# A nanobody against the helical face of a DUF3870 domain

A protein surface that mixes charged side chains with nonpolar ones poses a chemical problem: a binder must cover the nonpolar atoms without leaving charges stripped of water and unpaired. The site studied here, on a bacterial DUF3870 domain-containing protein, was such a surface, formed mainly by helices and adjoining loops. The effects on binding described below, like the structures, are computational estimates that await testing by experiment.

Target sequence: MYAEHTCFVVGESKSPGNNAITKKYDSFFAGFVVDMKSHEIVDVECTAMLDITVYFVHSLFIGKKMTDGDSVEQAITNRYFGSSQKALIVAFKQAQLKYCDIMNI

Starting nanobody: QVQLQESGGGLVAAGGSLRLSCAASGNISVPFAMGWYRQAPGKERELVASITSNGRANYADSVKGRFTISRDNAKNTVYLAMASLKPEDTAVYYCAADLFLNSGSDLSRPSAYKYWGQGTQVTVSS

Predicted starting complex, target first:
Amino acid sequence: MYAEHTCFVVGESKSPGNNAITKKYDSFFAGFVVDMKSHEIVDVECTAMLDITVYFVHSLFIGKKMTDGDSVEQAITNRYFGSSQKALIVAFKQAQLKYCDIMNI
Amino acid sequence: QVQLQESGGGLVAAGGSLRLSCAASGNISVPFAMGWYRQAPGKERELVASITSNGRANYADSVKGRFTISRDNAKNTVYLAMASLKPEDTAVYYCAADLFLNSGSDLSRPSAYKYWGQGTQVTVSS
Repeated sequence: MYAEHTCFVVGESKSPGNNAITKKYDSFFAGFVVDMKSHEIVDVECTAMLDITVYFVHSLFIGKKMTDGDSVEQAITNRYFGSSQKALIVAFKQAQLKYCDIMNI
Repeated sequence: QVQLQESGGGLVAAGGSLRLSCAASGNISVPFAMGWYRQAPGKERELVASITSNGRANYADSVKGRFTISRDNAKNTVYLAMASLKPEDTAVYYCAADLFLNSGSDLSRPSAYKYWGQGTQVTVSS
């Protein structure tokens, strides 16, 4: 159960070159639960085929701040070597922009 | 991974107007901050104006009331409308961008920006 001073923000990264025949949705999503008082990321989940990927990504983000973009990017770049590395960075970037708009910062 | 392309510089008479544009390209989402810096011969690069993705603008005192920064997030483009130009405004104008918000970062300083354009010359004749 999340405290009332948290919010939920979702970022998306779309793959280029989708075609309508496949109806395939090569979109990557990352959802962030953020403490609006401290800007701390208190929970995160992303699109993944493996449960361990979800757990590892969770461990990368927890304790970081939504307002410290370079720190988050560095953690992903240094430790997450999955094929979705760029997608995760882009999804986080979108989520940060949405959060900035919500918080007027 | 991000490239910035300025346009709109040139020669203009004092009191005249120019509009600078800078398009960001590459594998990016909307940059958090974009801005314009200028450098006259023998001087340090200085802030002219900056703008965040949600439209919060900041201006150097020397250009307030004469210059207006704006951005089009759909095109990843920042604009600088320059009016009432003075010979003192003569400089190379550089576009700059920073992709992420970082708490504690000072957007008035060049060190806050990772990406820079090649610059465009603005010359104001008396």

Residues are numbered sequentially along each chain, without an antibody numbering scheme. Each mutant was made from the running best and compared with it. All changes were in the nanobody's binding loops, CDR1 to CDR3.

## The edges of the site

The mutant N54S shortened a CDR2 asparagine that hydrogen-bonded to the backbone of target I105. The change was predicted to be neutral and was not kept. Serine made the same bond, suggesting that either small polar side chain could serve.

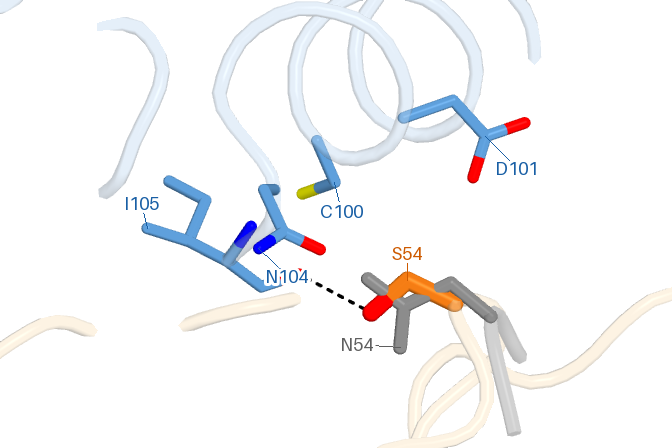
N54S near target C100, D101, N104 and I105, with the old side chain gray, the new one orange and target residues blue. Dashes in these pictures mark polar contacts in a single prediction; the description keeps to bonds found in a majority of the models.

In CDR3, S103E replaced a serine that hydrogen-bonded to target D68 and paired its backbone with that of target T67. This mutant ranked higher and became the running best. Glutamate gave up the bonds to D68 but kept the backbone pairing, added a hydrogen bond to T67 and formed a salt bridge with target K65. Its length and negative charge probably let it exploit a lysine that serine could not reach.

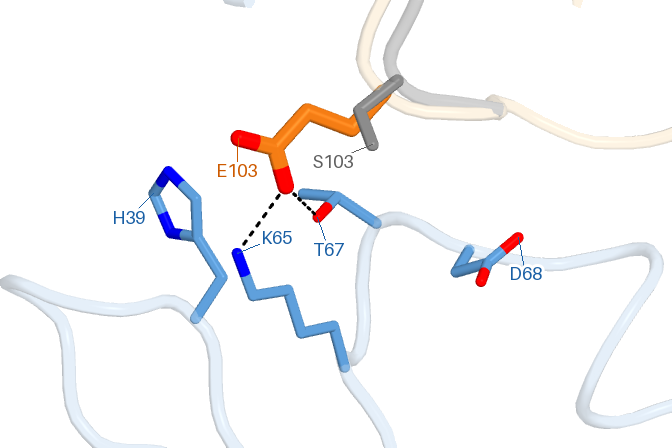
S103E with target K65, T67 and D68.

## The central helices and their flanks

One mutant combined S29Y and F32V in CDR1 with L101F in CDR3. Binder S29 grazed target K93, F32 lightly touched the area around target L97, and L101 lay against target T67, Q96, C100 and I105, with backbone hydrogen bonds to G69 and Q96. The combination was a poorer predicted binder. Tyrosine reached target I89 and V90, valine made only faint contact, and phenylalanine kept leucine's partners, while binder R56 lost its bond to the target N104 backbone. No single change could be blamed.

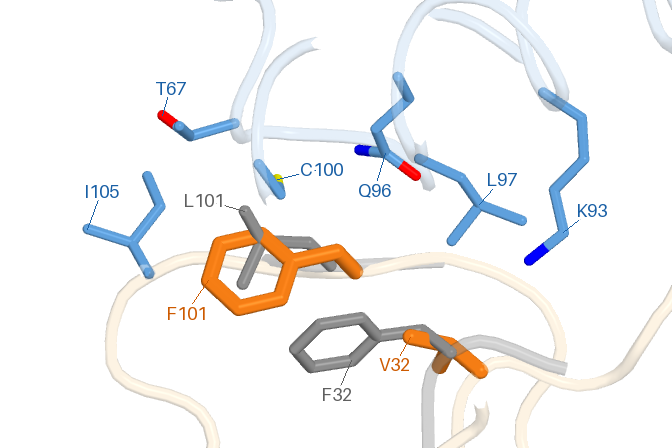
L101F and F32V with target T67, K93, Q96, L97 and C100.

F100D put a short acid in place of the CDR3 ring that rested against target G69, E73, F92, K93 and Q96. The mutant ranked far lower, and no reliable bound arrangement emerged. Aspartate presumably left this patch uncovered while bringing negative charge close to target E73.

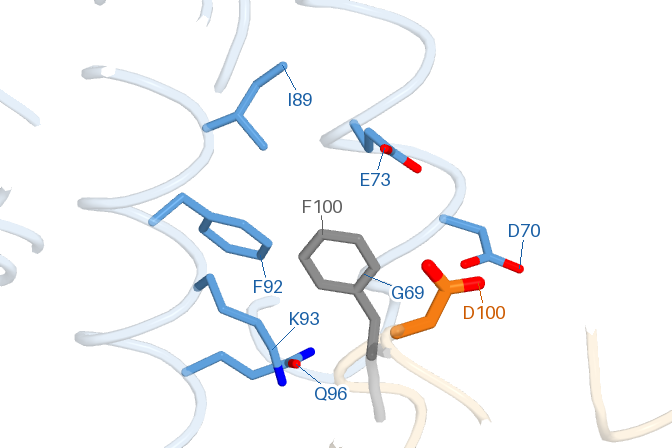
F100D laid onto the earlier pose, with target G69, E73, F92 and K93.

F100Q exchanged the same ring for a neutral amide. It too was predicted to impair binding severely, and the nanobody could not be placed with confidence. Charge alone therefore seemed insufficient to explain the aspartate result; both mutants lacked a broad nonpolar face.

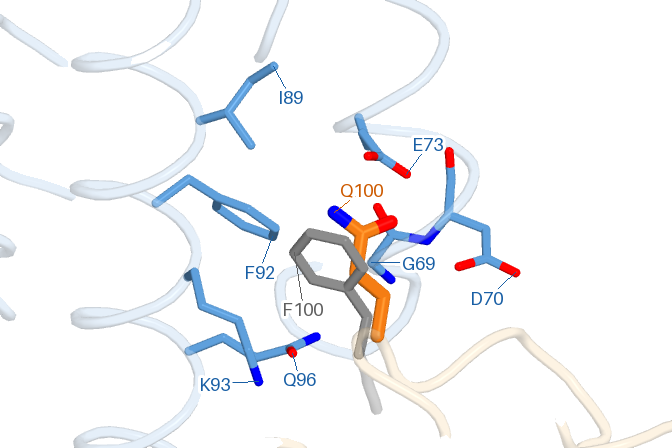
F100Q laid onto the earlier pose, with target E73, F92, K93 and Q96.

Another mutant joined S53A, F100W and S105L. Binder S53, in CDR2, only brushed target L97, F100 covered the patch just described, and S105, in CDR3, had no persistent partner. The modelled interaction got stronger, and all three changes entered the running best. Alanine settled against L97, and tryptophan, though no longer resting on Q96, extended to target D70 and I89 and hydrogen-bonded to E73. Leucine made no lasting contact, and binder E103 lost a hydrogen bond to T67. An indole offers both a wide surface and an NH donor, which made tryptophan a plausible contributor, although its effect was not isolated.

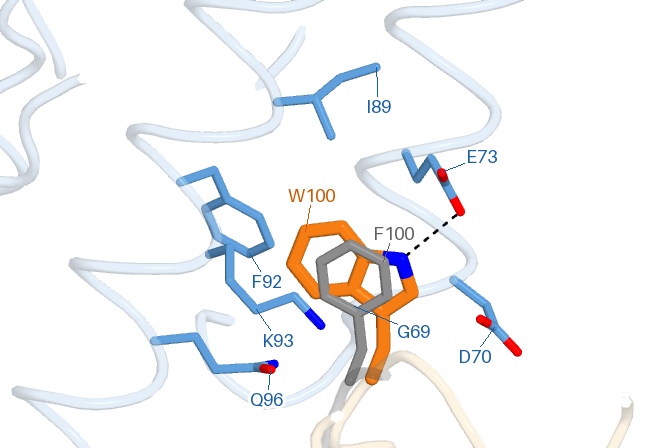
F100W with target G69, D70, E73, I89, F92 and K93.

L101I moved the branch point of the leucine that lay against target T67, Q96 and C100. This mutant ranked lower. Isoleucine preserved the backbone bonds but lost contact with T67, and a new hydrogen bond from binder S29 to target K93 evidently did not compensate. Branching next to the backbone may have fitted poorly here.

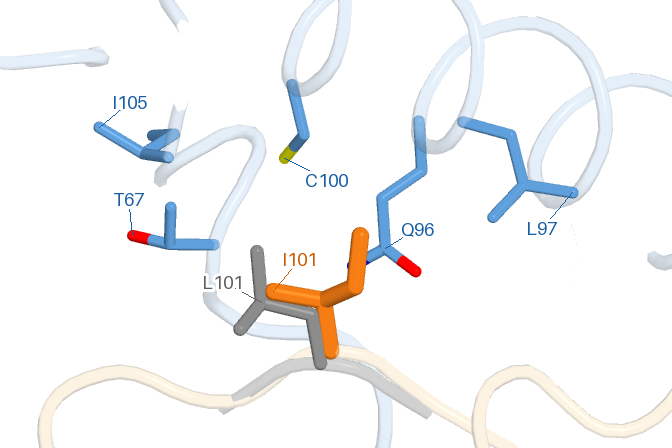
L101I with target T67, Q96 and C100.

I28F, W100S and L101S together altered a CDR1 contact with target K86 and the CDR3 side chains spanning the area from target T67 to F92 and C100. The set was predicted to be strongly deleterious and gave no dependable pose. Shrinking neighbouring hydrophobic residues to serine was the likely cause, though I28F could have contributed.

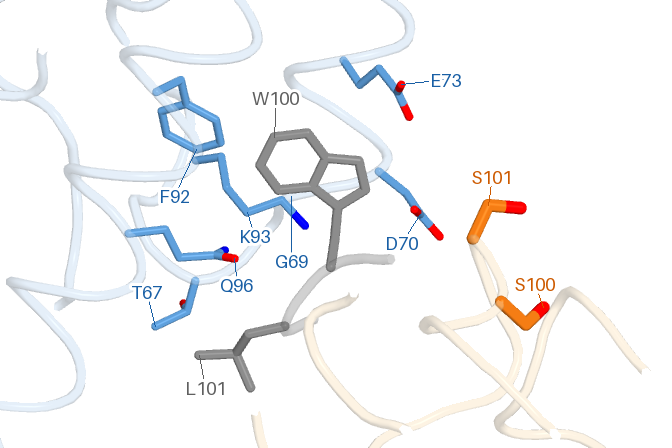
W100S and L101S laid onto the earlier pose, with target T67, E73, F92 and Q96.

The mutant carrying A53F, R56D and L101Y changed the alanine beside target L97, a CDR2 arginine hydrogen-bonded to target N104, and the leucine beside Q96. It ranked far lower. Phenylalanine gained contact with target Q94, but aspartate had no regular partner, and tyrosine, while keeping leucine's side-chain contacts, lost the backbone bond to target G69. Either loss may have outweighed the added surface.

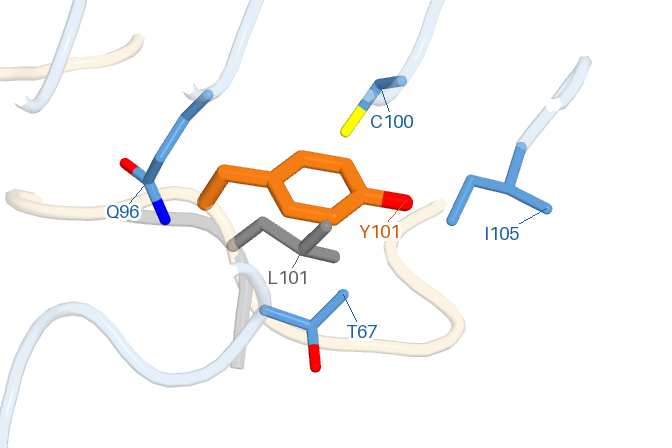
L101Y with target T67, Q96, C100 and I105.

V30I and L99D altered CDR1 and CDR3 residues whose backbones hydrogen-bonded to target K93, and were accompanied by S108T, at a CDR3 position with no stable contact. The result was a much poorer predicted binder whose placement was uncertain. Aspartate might have disturbed the loop or been repelled by target D70 and E73, but the changes could not be separated.

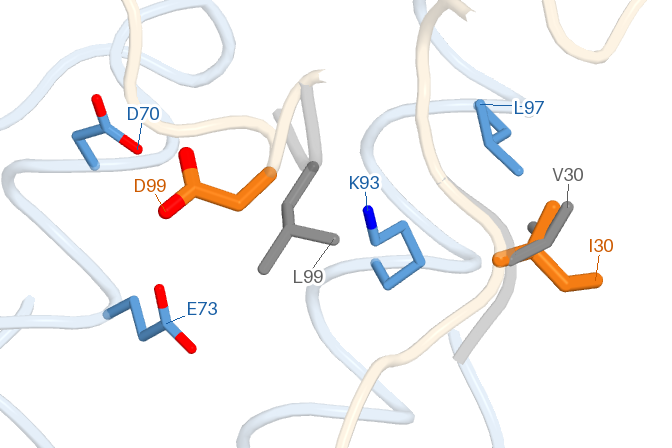
V30I and L99D laid onto the earlier pose, with target D70, E73 and K93.

## CDR1, CDR2 and the C-terminal stretch of the target

R56P removed the arginine that touched and hydrogen-bonded to target N104. The modelled interaction got weaker. Proline made no sustained contact, as with the earlier aspartate, suggesting that a long hydrogen-bond donor was useful for reaching the end of the target chain.

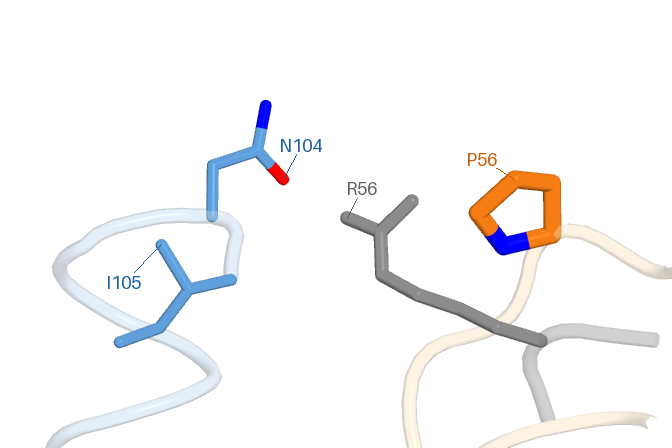
R56P with target N104 and I105.

In CDR1, P31R replaced a proline that only skimmed target K93. The mutant ranked far lower, with no trustworthy model of the complex. So slight a contact did not explain this. Proline may have held the loop in shape, and arginine may also have been unwelcome near a lysine.

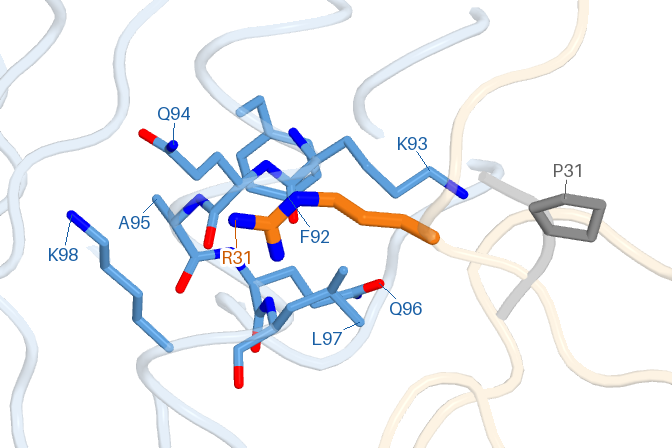
P31R laid onto the earlier pose, with target K93, Q94 and L97.

N54K lengthened a residue that by then made only glancing contact with target L97, C100, D101 and I105. It was predicted to impair binding. Lysine hydrogen-bonded to target N104 but formed no salt bridge with D101. Given the tolerance of serine, the position seemed better suited to a short, uncharged side chain.

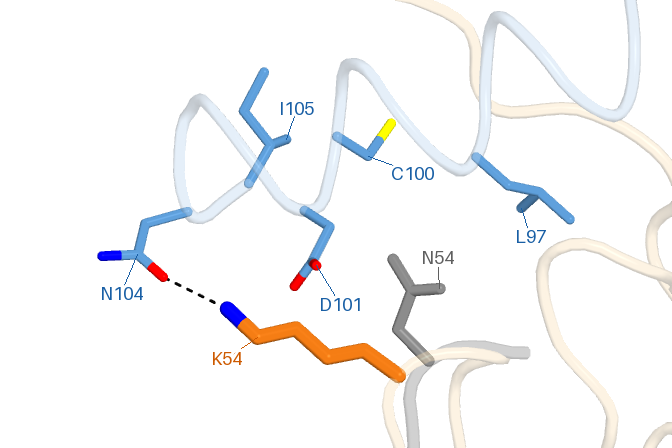
N54K with target L97, D101, N104 and I105.

## CDR3 and the region from T67 to K93

P31S, F32V and N102Q were made together. Binder P31 and F32 lay loosely beside target K93, whereas N102, in CDR3, hydrogen-bonded to the side chain of target D70 and the backbones of G69 and D70. The combination was predicted to be highly deleterious, and its binding mode was unresolved. Glutamine's extra methylene could have misplaced the amide, but the loss of proline was an equally plausible cause.

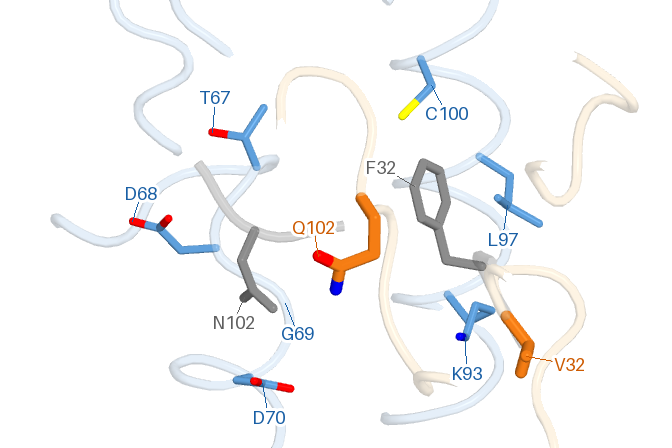
N102Q and F32V laid onto the earlier pose, with target G69, D70, K93 and L97.

W100H substituted a smaller ring for the tryptophan that covered target G69, I89, F92 and K93 and bonded to E73. It ranked far lower and yielded no convincing pose. Histidine is aromatic and can donate a hydrogen bond, so the position apparently also required the size and hydrophobicity shared by phenylalanine and tryptophan.

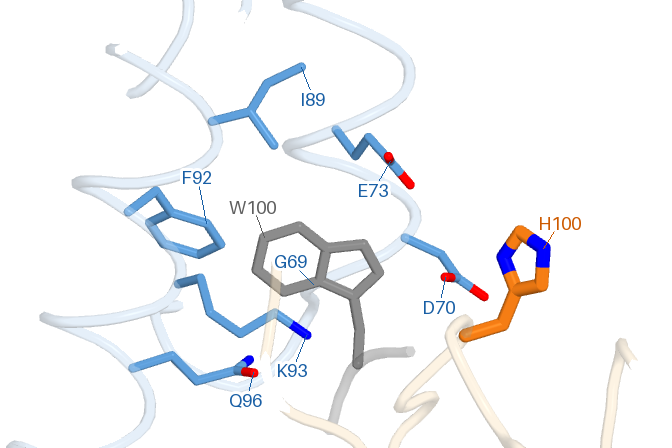
W100H laid onto the earlier pose, with target G69, E73, I89, F92 and K93.

N102K placed a positive charge where asparagine had bonded to target G69 and D70. The modelled interaction got much weaker. Lysine did form a salt bridge with D70, and CDR1 and CDR2 gained contacts, but asparagine's hydrogen bonds disappeared. So did the backbone bonds from binder L101 to target G69 and Q96, and from binder E103 to target T67. The compact amide had probably held this whole segment in register, which an ion pair could not do.

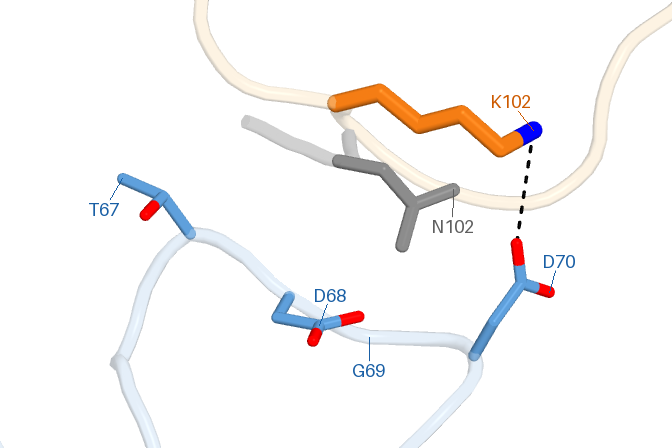
N102K with target T67, D68, G69 and D70.

L99M changed the CDR3 leucine whose backbone bonded to target K93. The mutant was a better predicted binder and became the running best. Methionine kept that bond, and the gains appeared in CDR1: binder I28 met target I89, while S29 met target V90 and hydrogen-bonded to K93. The flexible, unbranched side chain may have let the neighbouring loop settle closer, an indirect effect.

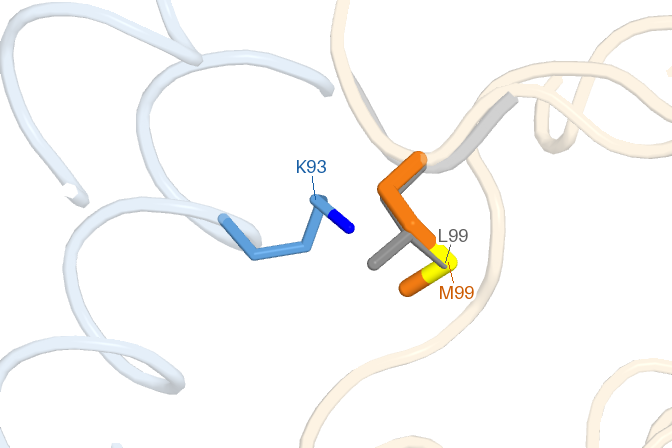
L99M with target K93.

L101I was then made on this background, where leucine touched target T67 and Q96. It ranked far lower. Isoleucine again kept the backbone bonds and lost T67, this time gaining C100. Binder V30 also lost its side-chain contact with target K93, and N54 lost the bonds it had acquired to target D101 and the L97 backbone, suggesting that a local misfit had spread to other loops.

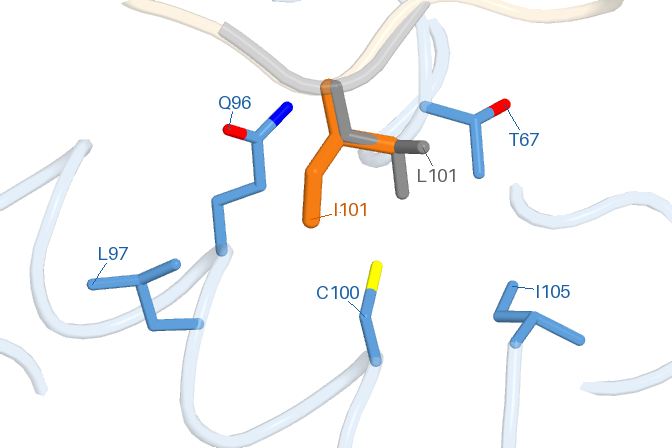
L101I with target T67, Q96, L97 and C100.

L101V shortened the same leucine beside target T67 and Q96. It was predicted to impair binding greatly. Valine retained both contacts and the backbone bonds and also touched C100, so local contacts did not explain the result. However, binder I28, S29 and V30 lost packing against target I89, V90 and K93, respectively. Valine and isoleucine both branch at the β-carbon, which may have shifted how the nanobody sat.

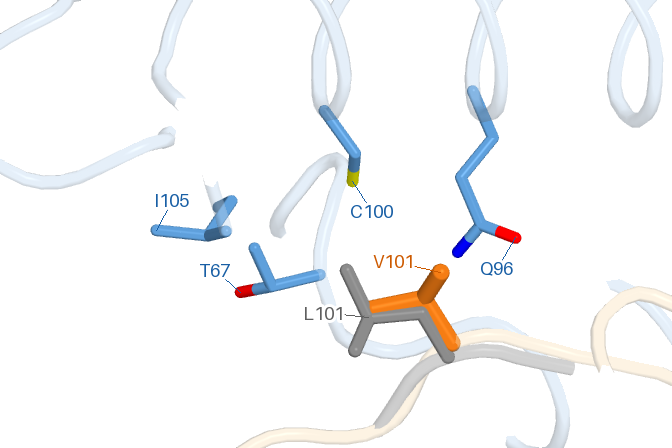
L101V with target T67, Q96 and C100.

## The interface as a whole

The best design carried S53A, L99M, F100W, S103E and S105L. It ranked far higher than the starting nanobody, and its interface was predicted with confidence.

Final sequence: QVQLQESGGGLVAAGGSLRLSCAASGNISVPFAMGWYRQAPGKERELVASITANGRANYADSVKGRFTISRDNAKNTVYLAMASLKPEDTAVYYCAADMWLNEGLDLSRPSAYKYWGQGTQVTVSS

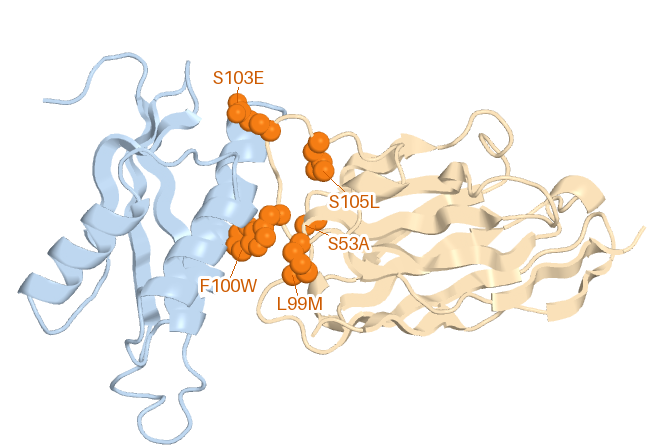
The final complex, with the target pale blue, the binder pale orange and side chains that differ from the start as orange spheres.

The predictions favored an interface carried by binder positions 99 to 103. Position 100 needed a large hydrophobic ring over target G69, F92 and K93, with tryptophan also able to bond to E73. Leucine was preferred at 101, beside target T67 and Q96, and asparagine at 102, bonded to G69 and D70. Glutamate at 103 paired with target K65, while methionine at 99 appeared to help CDR1 meet I89, V90 and K93. Around this core, the models favored keeping proline at 31, a small polar residue at 54 and arginine at 56.

The predictions argued against small or polar residues at 100, β-branched ones at 101 and lysine at 54 or 102. Aromatic residues at 101 and aspartate at 99 were also suspect, though tried only alongside other changes. Above all, they favored preserving CDR3's backbone hydrogen bonds to the target over trading them for a new salt bridge or extra surface.